User: The target is an ArsR-family DNA-binding transcriptional regulator from Cryobacterium: MHADAHGAVTYDIVYLLPAVDVVAELANPVRMKIILALRETEMSANHLADIVDGSPRIVARQLARPSAAGIVAERNHGLRVFYCLANEHVADLAINGVLQAQHAVPTEPDTRPSP
The starting design is a 70-residue minibinder: SDEDDIIDIAKEIKALAKAPPSEEKVKKVKIDILTLEWYKKRADGETKKFIERNLKKAYALLERLEAALA

Structure prediction before any mutation:
């Protein structure tokens, strides 16, 4: 009897392939920055363009695959384009990636000499 | 550069004007308009005039594509 299939994360192979696709969408620094910015609130393409020091076209290009994958949602109002995250999971993944990188980056040693 | 991006958008608008209508092309033209409007706010002189000419083409193209897909 399978008592609790949902107690934590399942590692069934059927979910690993889609999970790899989600992780792959974060394998770009500009895309990570956009996803982290969207964690708190929906943002316009113009606002995101300013955050990444690019144009709205660059933002749209970077978010095309995440949007098609259902990780990011688009809302249009006339010609204005707004983006939000479908849920918090991709942003949490991005945050954990940054935290992991911080542990891997060497801390500068204390170089002050002893008397 | 900004100028290279503006030129690439102008080329894209010209190419899309020759292509069969599709929802994908409507989306591309909308992003191109948004991007040219974004650049226009920061431009002056001949660059601004170039942007304005291409915006006129892009809005006309959008109208034509939306009509064809209605």
């Amino acid at each position: 009897m399978h008592a609790d299939a949902h107690g934590a994360v399942t590692y069934d192979i059927v979910y690993l392939l889609p999970a790899v696709d989600v992780v792959a969408e974060l394998a770009n620094p500009v895309r990570m920055k956009i996803i982290l910015a969207l964690r708190e609130t929906e943002m316009s393409a113009n606002h995101l363009a300013d955050i990444v020091d690019g144009s709205p076209r660059i933002v749209a290009r970077q978010l095309a695959r995440p949007s098609a994958a259902g990780i990011v949602a688009e809302r249009n109002h006339g010609l204005r384009v707004f983006y939000c995250l479908a849920n918090e999971h991709v942003a949490d993944l991005a945050i954990n990636g940054v935290l992991q990188a911080q542990h891997a980056v060497p801390t500068e040693p204390d170089t002050r000499p002893s008397p | 550069s900004d100028e290279d991006d503006i030129i690439d958008i102008a080329k894209e608008i010209k190419a899309l004007a020759k292509a069969p209508p599709s929802e994908e092309k409507v989306k591309k033209v909308k992003i191109d308009i948004l991007t040219l409007e974004w650049y226009k706010k920061r431009a002056d002189g001949e660059t601004k005039k170039f942007i304005e000419r291409n915006l006129k083409k892009a809005y006309a193209l959008l109208e034509r594509l939306e009509a064809a897909l209605a």
Where do they meet?

Reply: The site includes the target's helical Ala49, Pro56, Arg57 and Ala60, loop residues Gly54, Ser55 and Leu79, and strand residue Val81. All structures and binding effects here come from computation, not measurement.

User: What happens with histidine in place of Lys30 and valine in place of Leu34, in the binder's second helix?

Reply: Lys30 grazes target Leu79, and Leu34 rests against Pro56 and Val81. The ranking is essentially unchanged, so the starting design remains the running best. His30 hydrogen-bonds to Asn76 and the Gly78 and Leu79 backbone, while Val34 loses Val81. Gains and losses may cancel.

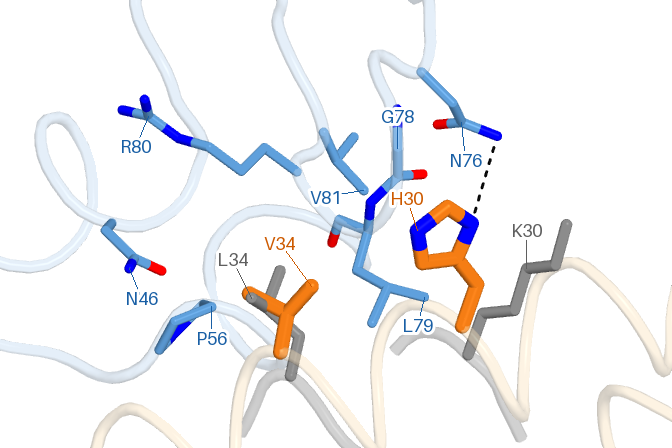
Histidine at 30 and valine at 34 near target Pro56, Asn76 and Val81, with old side chains gray, new ones orange and target residues blue. In every panel, a dashed line is a polar contact in that particular model; the text counts only contacts that most of the models share.

User: And tyrosine in place of Leu34?

Reply: This replaces the leucine lying against target Pro56 and Val81. It ranks worse, with no reliable binding arrangement. The ring may be too bulky here.

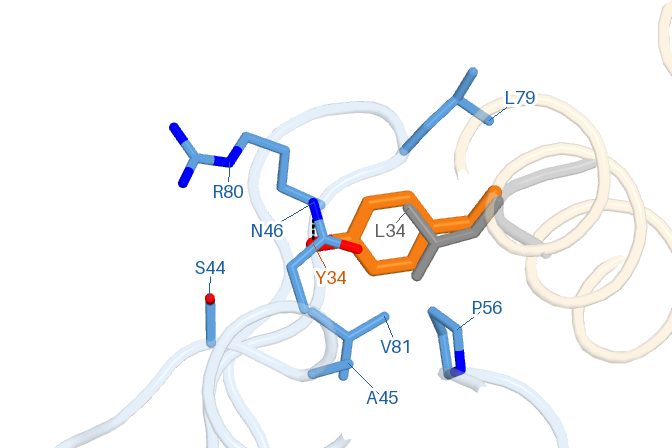
Tyrosine at 34 near target Pro56 and Val81.

User: What about tyrosine in place of Ile9, in the first helix?

Reply: Ile9 leans on target Arg57. The predicted effect is strongly negative, and the binder's placement becomes uncertain. A compact hydrocarbon probably fits along the arginine better than a large ring.

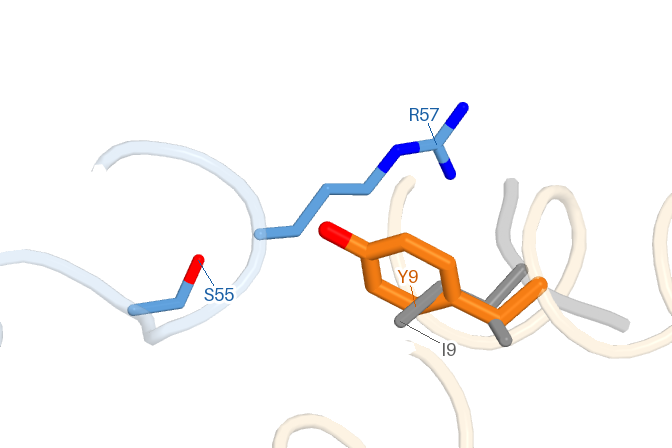
Tyrosine at 9 near target Ser55 and Arg57.

User: How about leucine in place of Thr35 with glutamate in place of Tyr59?

Reply: Thr35 touches target Arg57 and hydrogen-bonds to its backbone; Tyr59, in the third helix, contacts Leu79. The pair is predicted to destabilize the complex, leaving no dependable model of it. Losing the threonine's hydroxyl or putting charge beside a leucine could be responsible.

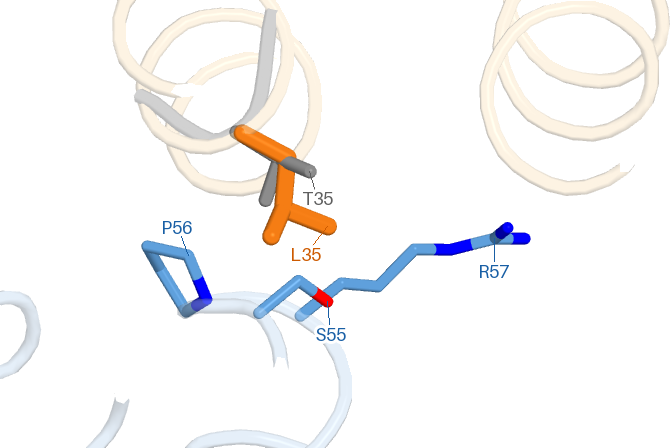
Leucine at 35, overlaid on the earlier pose, near target Pro56 and Arg57.

User: Suppose we put tryptophan in place of Asp32 and glutamine in place of Trp38?

Reply: Asp32 forms a salt bridge with target Arg57, and Trp38 covers Ala49, Gly54, Ser55 and Pro56. This ranks far worse, without a convincing docked position. A charge pair and a broad aromatic surface disappear together, so their costs cannot be separated.

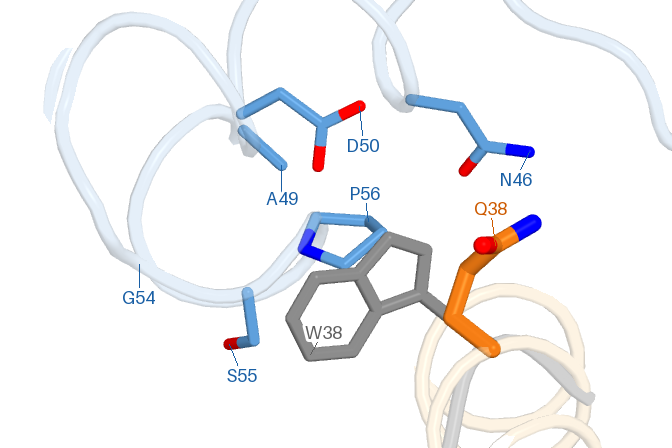
Glutamine at 38, overlaid on the earlier pose, near target Ala49, Gly54 and Pro56.

User: What of valine in place of Asp8, arginine in place of Glu12 and methionine in place of Leu34?

Reply: Asp8 only brushes target Arg57, Glu12 pairs with its charge, and Leu34 meets Pro56 and Val81. The predicted effect is strongly negative, and no trustworthy arrangement emerges. Repulsion between binder Arg12 and target Arg57 is plausible, though this trial cannot isolate it.

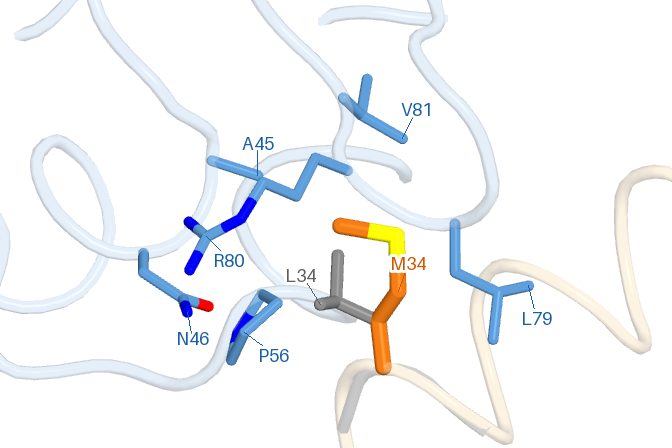
Methionine at 34, overlaid on the earlier pose, near target Pro56 and Val81.

User: And tyrosine in place of Asp8, alone?

Reply: The aspartate hardly reaches target Arg57. The predicted effect is neutral, and the starting design stays. Tyr8 does lie against Arg57, but this contact seems to add little.

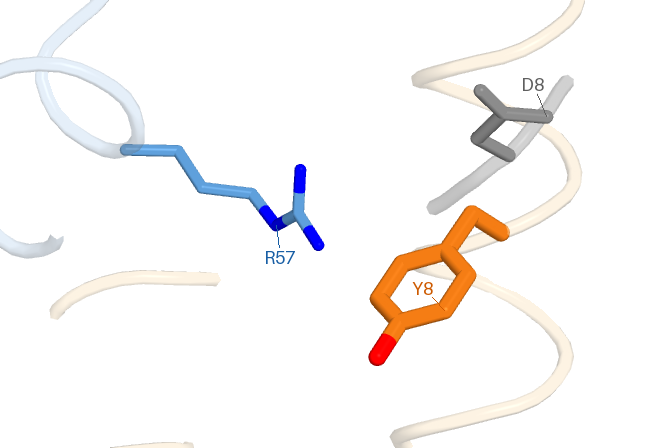
Tyrosine at 8 beside target Arg57.

User: What does tyrosine in place of Leu62 do?

Reply: Leu62, in the third helix, just skims target Leu79. The replacement ranks far better and becomes the running best. Tyr62 settles against Leu79, and binder Lys30 gains a hydrogen bond to target Asn76. The longer ring probably closes a gap and steadies the binder against this loop.

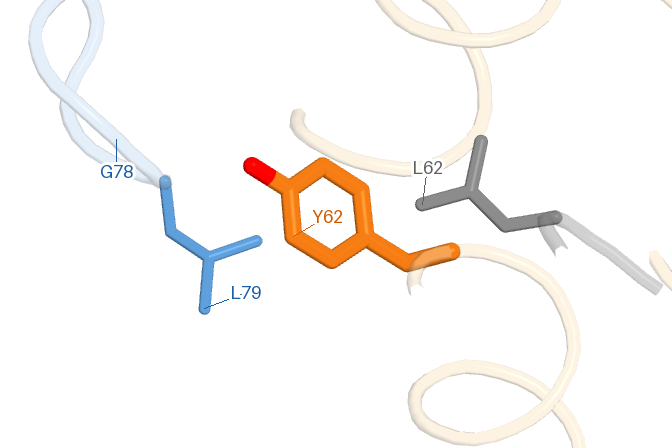
Tyrosine at 62 near target Gly78 and Leu79.

User: How does methionine in place of Leu34 fare by itself?

Reply: Leu34 still sits on target Pro56 and Val81. The predicted effect is negative. Met34 keeps both and also reaches Ala45 and Asn46, so the contacts don't explain the result. Perhaps holding its flexible chain still costs more than the added reach provides.

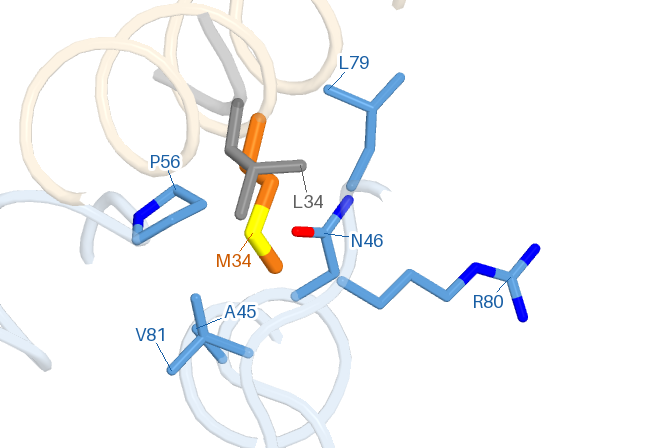
Methionine at 34 near target Ala45, Asn46, Pro56 and Val81.

User: What about valine in place of Lys30, methionine in place of Thr35 and threonine in place of Tyr62?

Reply: On the target, Lys30 hydrogen-bonds to Asn76 and the Gly78 backbone, Thr35 to the Arg57 backbone, and Tyr62 touches Leu79. The combination is predicted to destabilize the complex greatly, and its geometry is unresolved. Removing the helpful tyrosine probably contributes, but the hydrogen-bonding side chains go too.

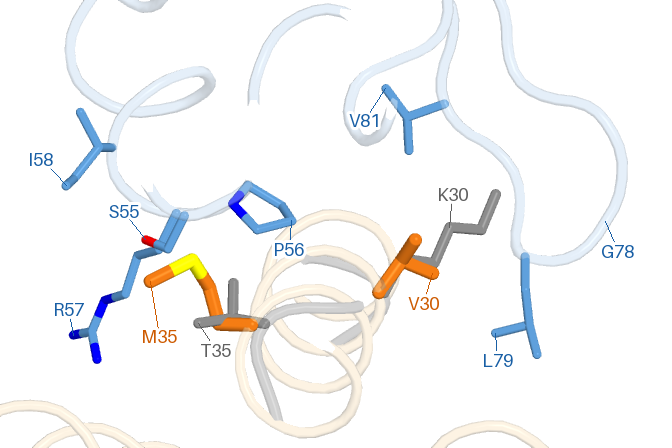
Methionine at 35 and valine at 30, overlaid on the earlier pose, near target Arg57 and Leu79.

User: And glutamate in place of Asp5 with arginine in place of Lys27?

Reply: Asp5 forms a salt bridge with target Arg57, and Lys27 with Glu74. This ranks better, and both replacements carry forward. Glu5 now hydrogen-bonds to Ser55 and lies against Arg57, which pairs with binder Asp32, as at the start. Arg27 keeps its bridge and adds packing on Glu74. Extra reach with unchanged charge may help at either position.

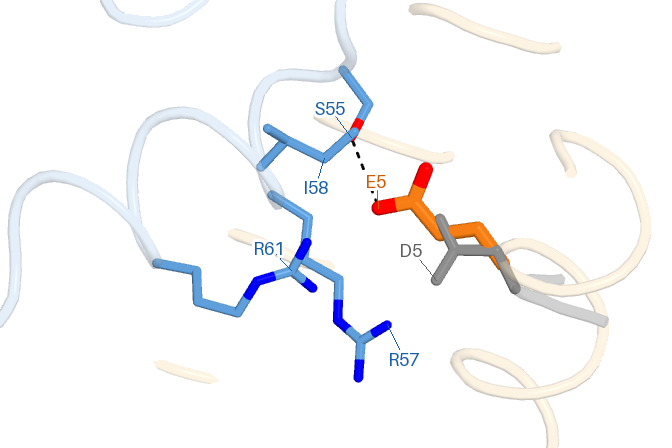
Glutamate at 5 near target Ser55, Arg57 and Ile58.

User: What happens with glutamate in place of Lys11, glutamate in place of Lys14 and serine in place of Thr35?

Reply: Neither lysine contacts the target steadily; Thr35 touches Pro56 and Arg57 and bonds to the latter's backbone. The trio is predicted to stabilize the complex and becomes the running best. Ser35 keeps just the hydrogen bond, while binder Glu5 and Trp38 gain target Ile58 and Asp53, respectively. The new glutamates make no lasting contact. Added negative charge may suit Arg57 from a distance, or the smaller serine may ease the fit.

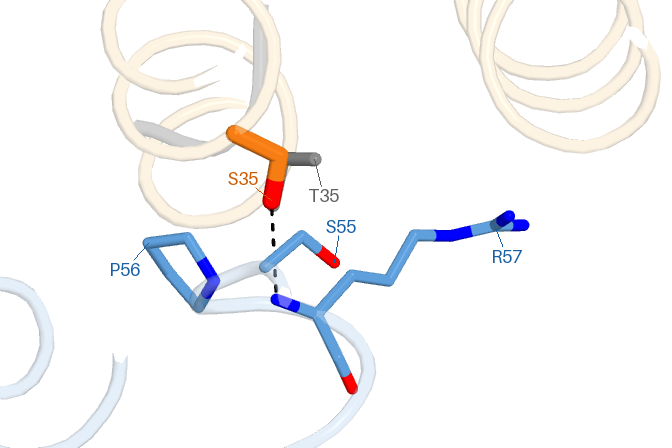
Serine at 35 near target Ser55, Pro56 and Arg57.

User: How about tyrosine in place of Arg27 and isoleucine in place of Lys30?

Reply: Arg27 pairs with target Glu74, while Lys30 holds Asn76, Gly78 and Leu79. The ranking barely moves, so neither is kept. Tyr27 contacts Glu74 and Val81 and hydrogen-bonds to Tyr83; Ile30 rests on Asn76, Leu79 and Val81. Binder Trp38 loses Ala49 and a hydrogen bond to Asp50. The new contacts apparently offset the losses.

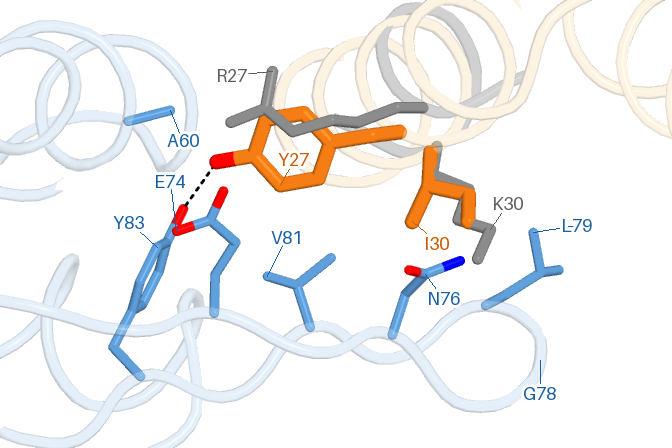
Tyrosine at 27 and isoleucine at 30 near target Glu74, Leu79, Val81 and Tyr83.

User: And leucine in place of Glu12?

Reply: Glu12 forms a salt bridge with target Arg57. The variant ranks far worse. Leu12 scarcely meets the arginine, and binder Glu5 and Ile31 lose target Ile58 and Val81, respectively. Together with the earlier arginine variant, this suggests that negative charge here anchors the interface.

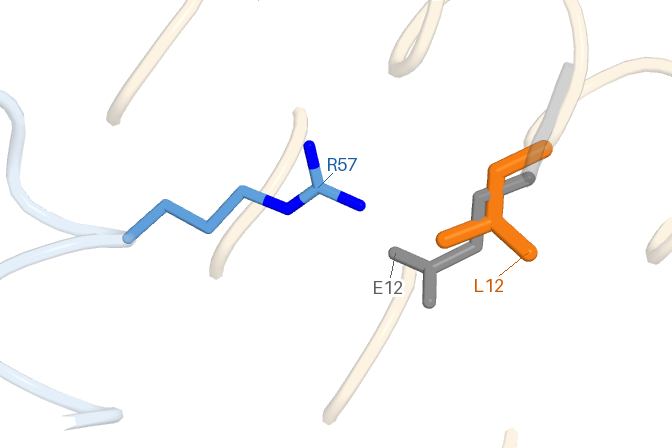
Leucine at 12 beside target Arg57.

User: What about proline in place of Lys30, threonine in place of Tyr39 and tryptophan in place of Tyr59?

Reply: Lys30 bonds to target Asn76 and Gly78, Tyr39 leans on Ser55, and Tyr59 on Leu79. The predicted effect is strongly negative. Pro30 and Trp59 touch Leu79, but the hydrogen bonds vanish, Thr39 has no steady partner, and binder Arg27 loses its salt bridge to Glu74. Proline may distort the second helix, though the other replacements could share the blame.

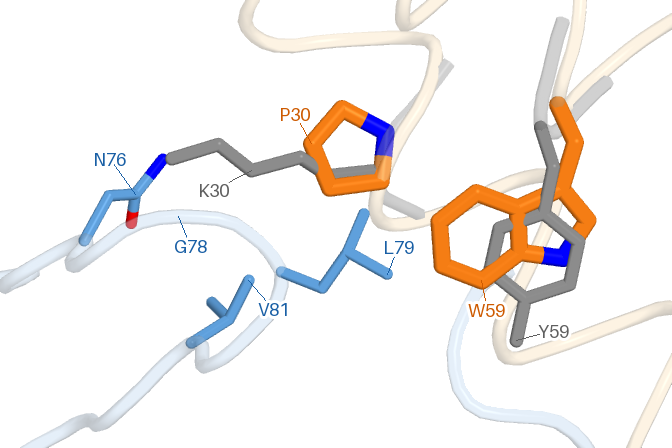
Proline at 30 and tryptophan at 59 near target Asn76, Gly78 and Leu79.

User: And asparagine in place of Ile9?

Reply: Ile9 lies along target Arg57. The replacement ranks worse. Asn9 keeps that contact and binder Asp8 gains a salt bridge to Arg57, but binder Glu5 loses Ser55 and Ile58. Since tyrosine also ranks lower, this position seems to want both modest size and nonpolar character.

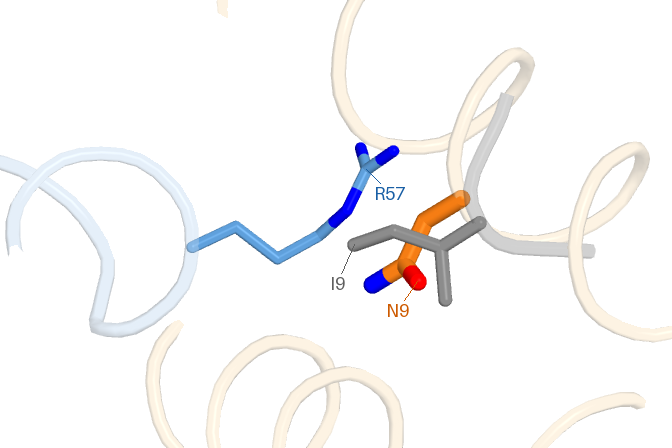
Asparagine at 9 beside target Arg57.

User: Which design comes out on top?

Reply: The one carrying Glu5, Glu11, Glu14, Arg27, Ser35 and Tyr62 ranks far better than the start, with a confidently predicted interface: SDEDEIIDIAEEIEALAKAPPSEEKVRKVKIDILSLEWYKKRADGETKKFIERNLKKAYALYERLEAALA

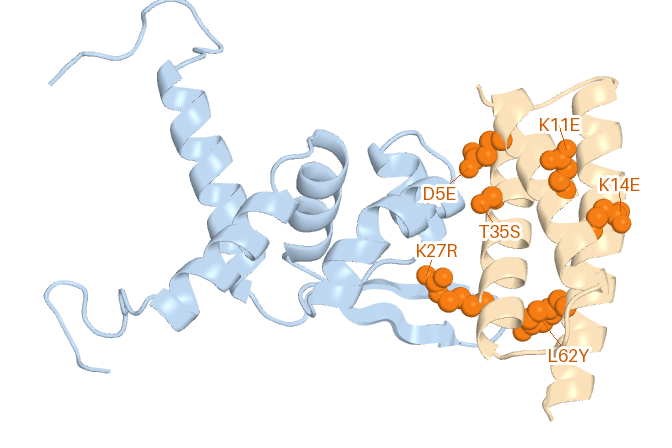
The final complex, with the target pale blue, the binder pale orange and side chains differing from the start as orange spheres.

User: So what does this target want from a binder?

Reply: The predictions favor surrounding target Arg57 with acidic side chains at binder positions 12 and 32, isoleucines at 9 and 31, and a small hydroxyl residue at 35 for its backbone. Nearby, binder Glu5 reaches Ser55, Leu34 fits Pro56 and Val81, and Trp38 spreads from Ala49 to Pro56, though its contribution is never isolated.

Target Leu79 favors aromatic cover from binder positions 59 and 62, with Tyr62 the clearest single gain. Binder Arg27 and Lys30 suit target Glu74 and Asn76, although tyrosine and isoleucine together rank similarly.

The predictions disfavor losing the acid at 12, tyrosine or asparagine at 9, and tyrosine or methionine at 34. Large side chains at 35 and proline at 30 also look risky, on evidence from combined replacements only.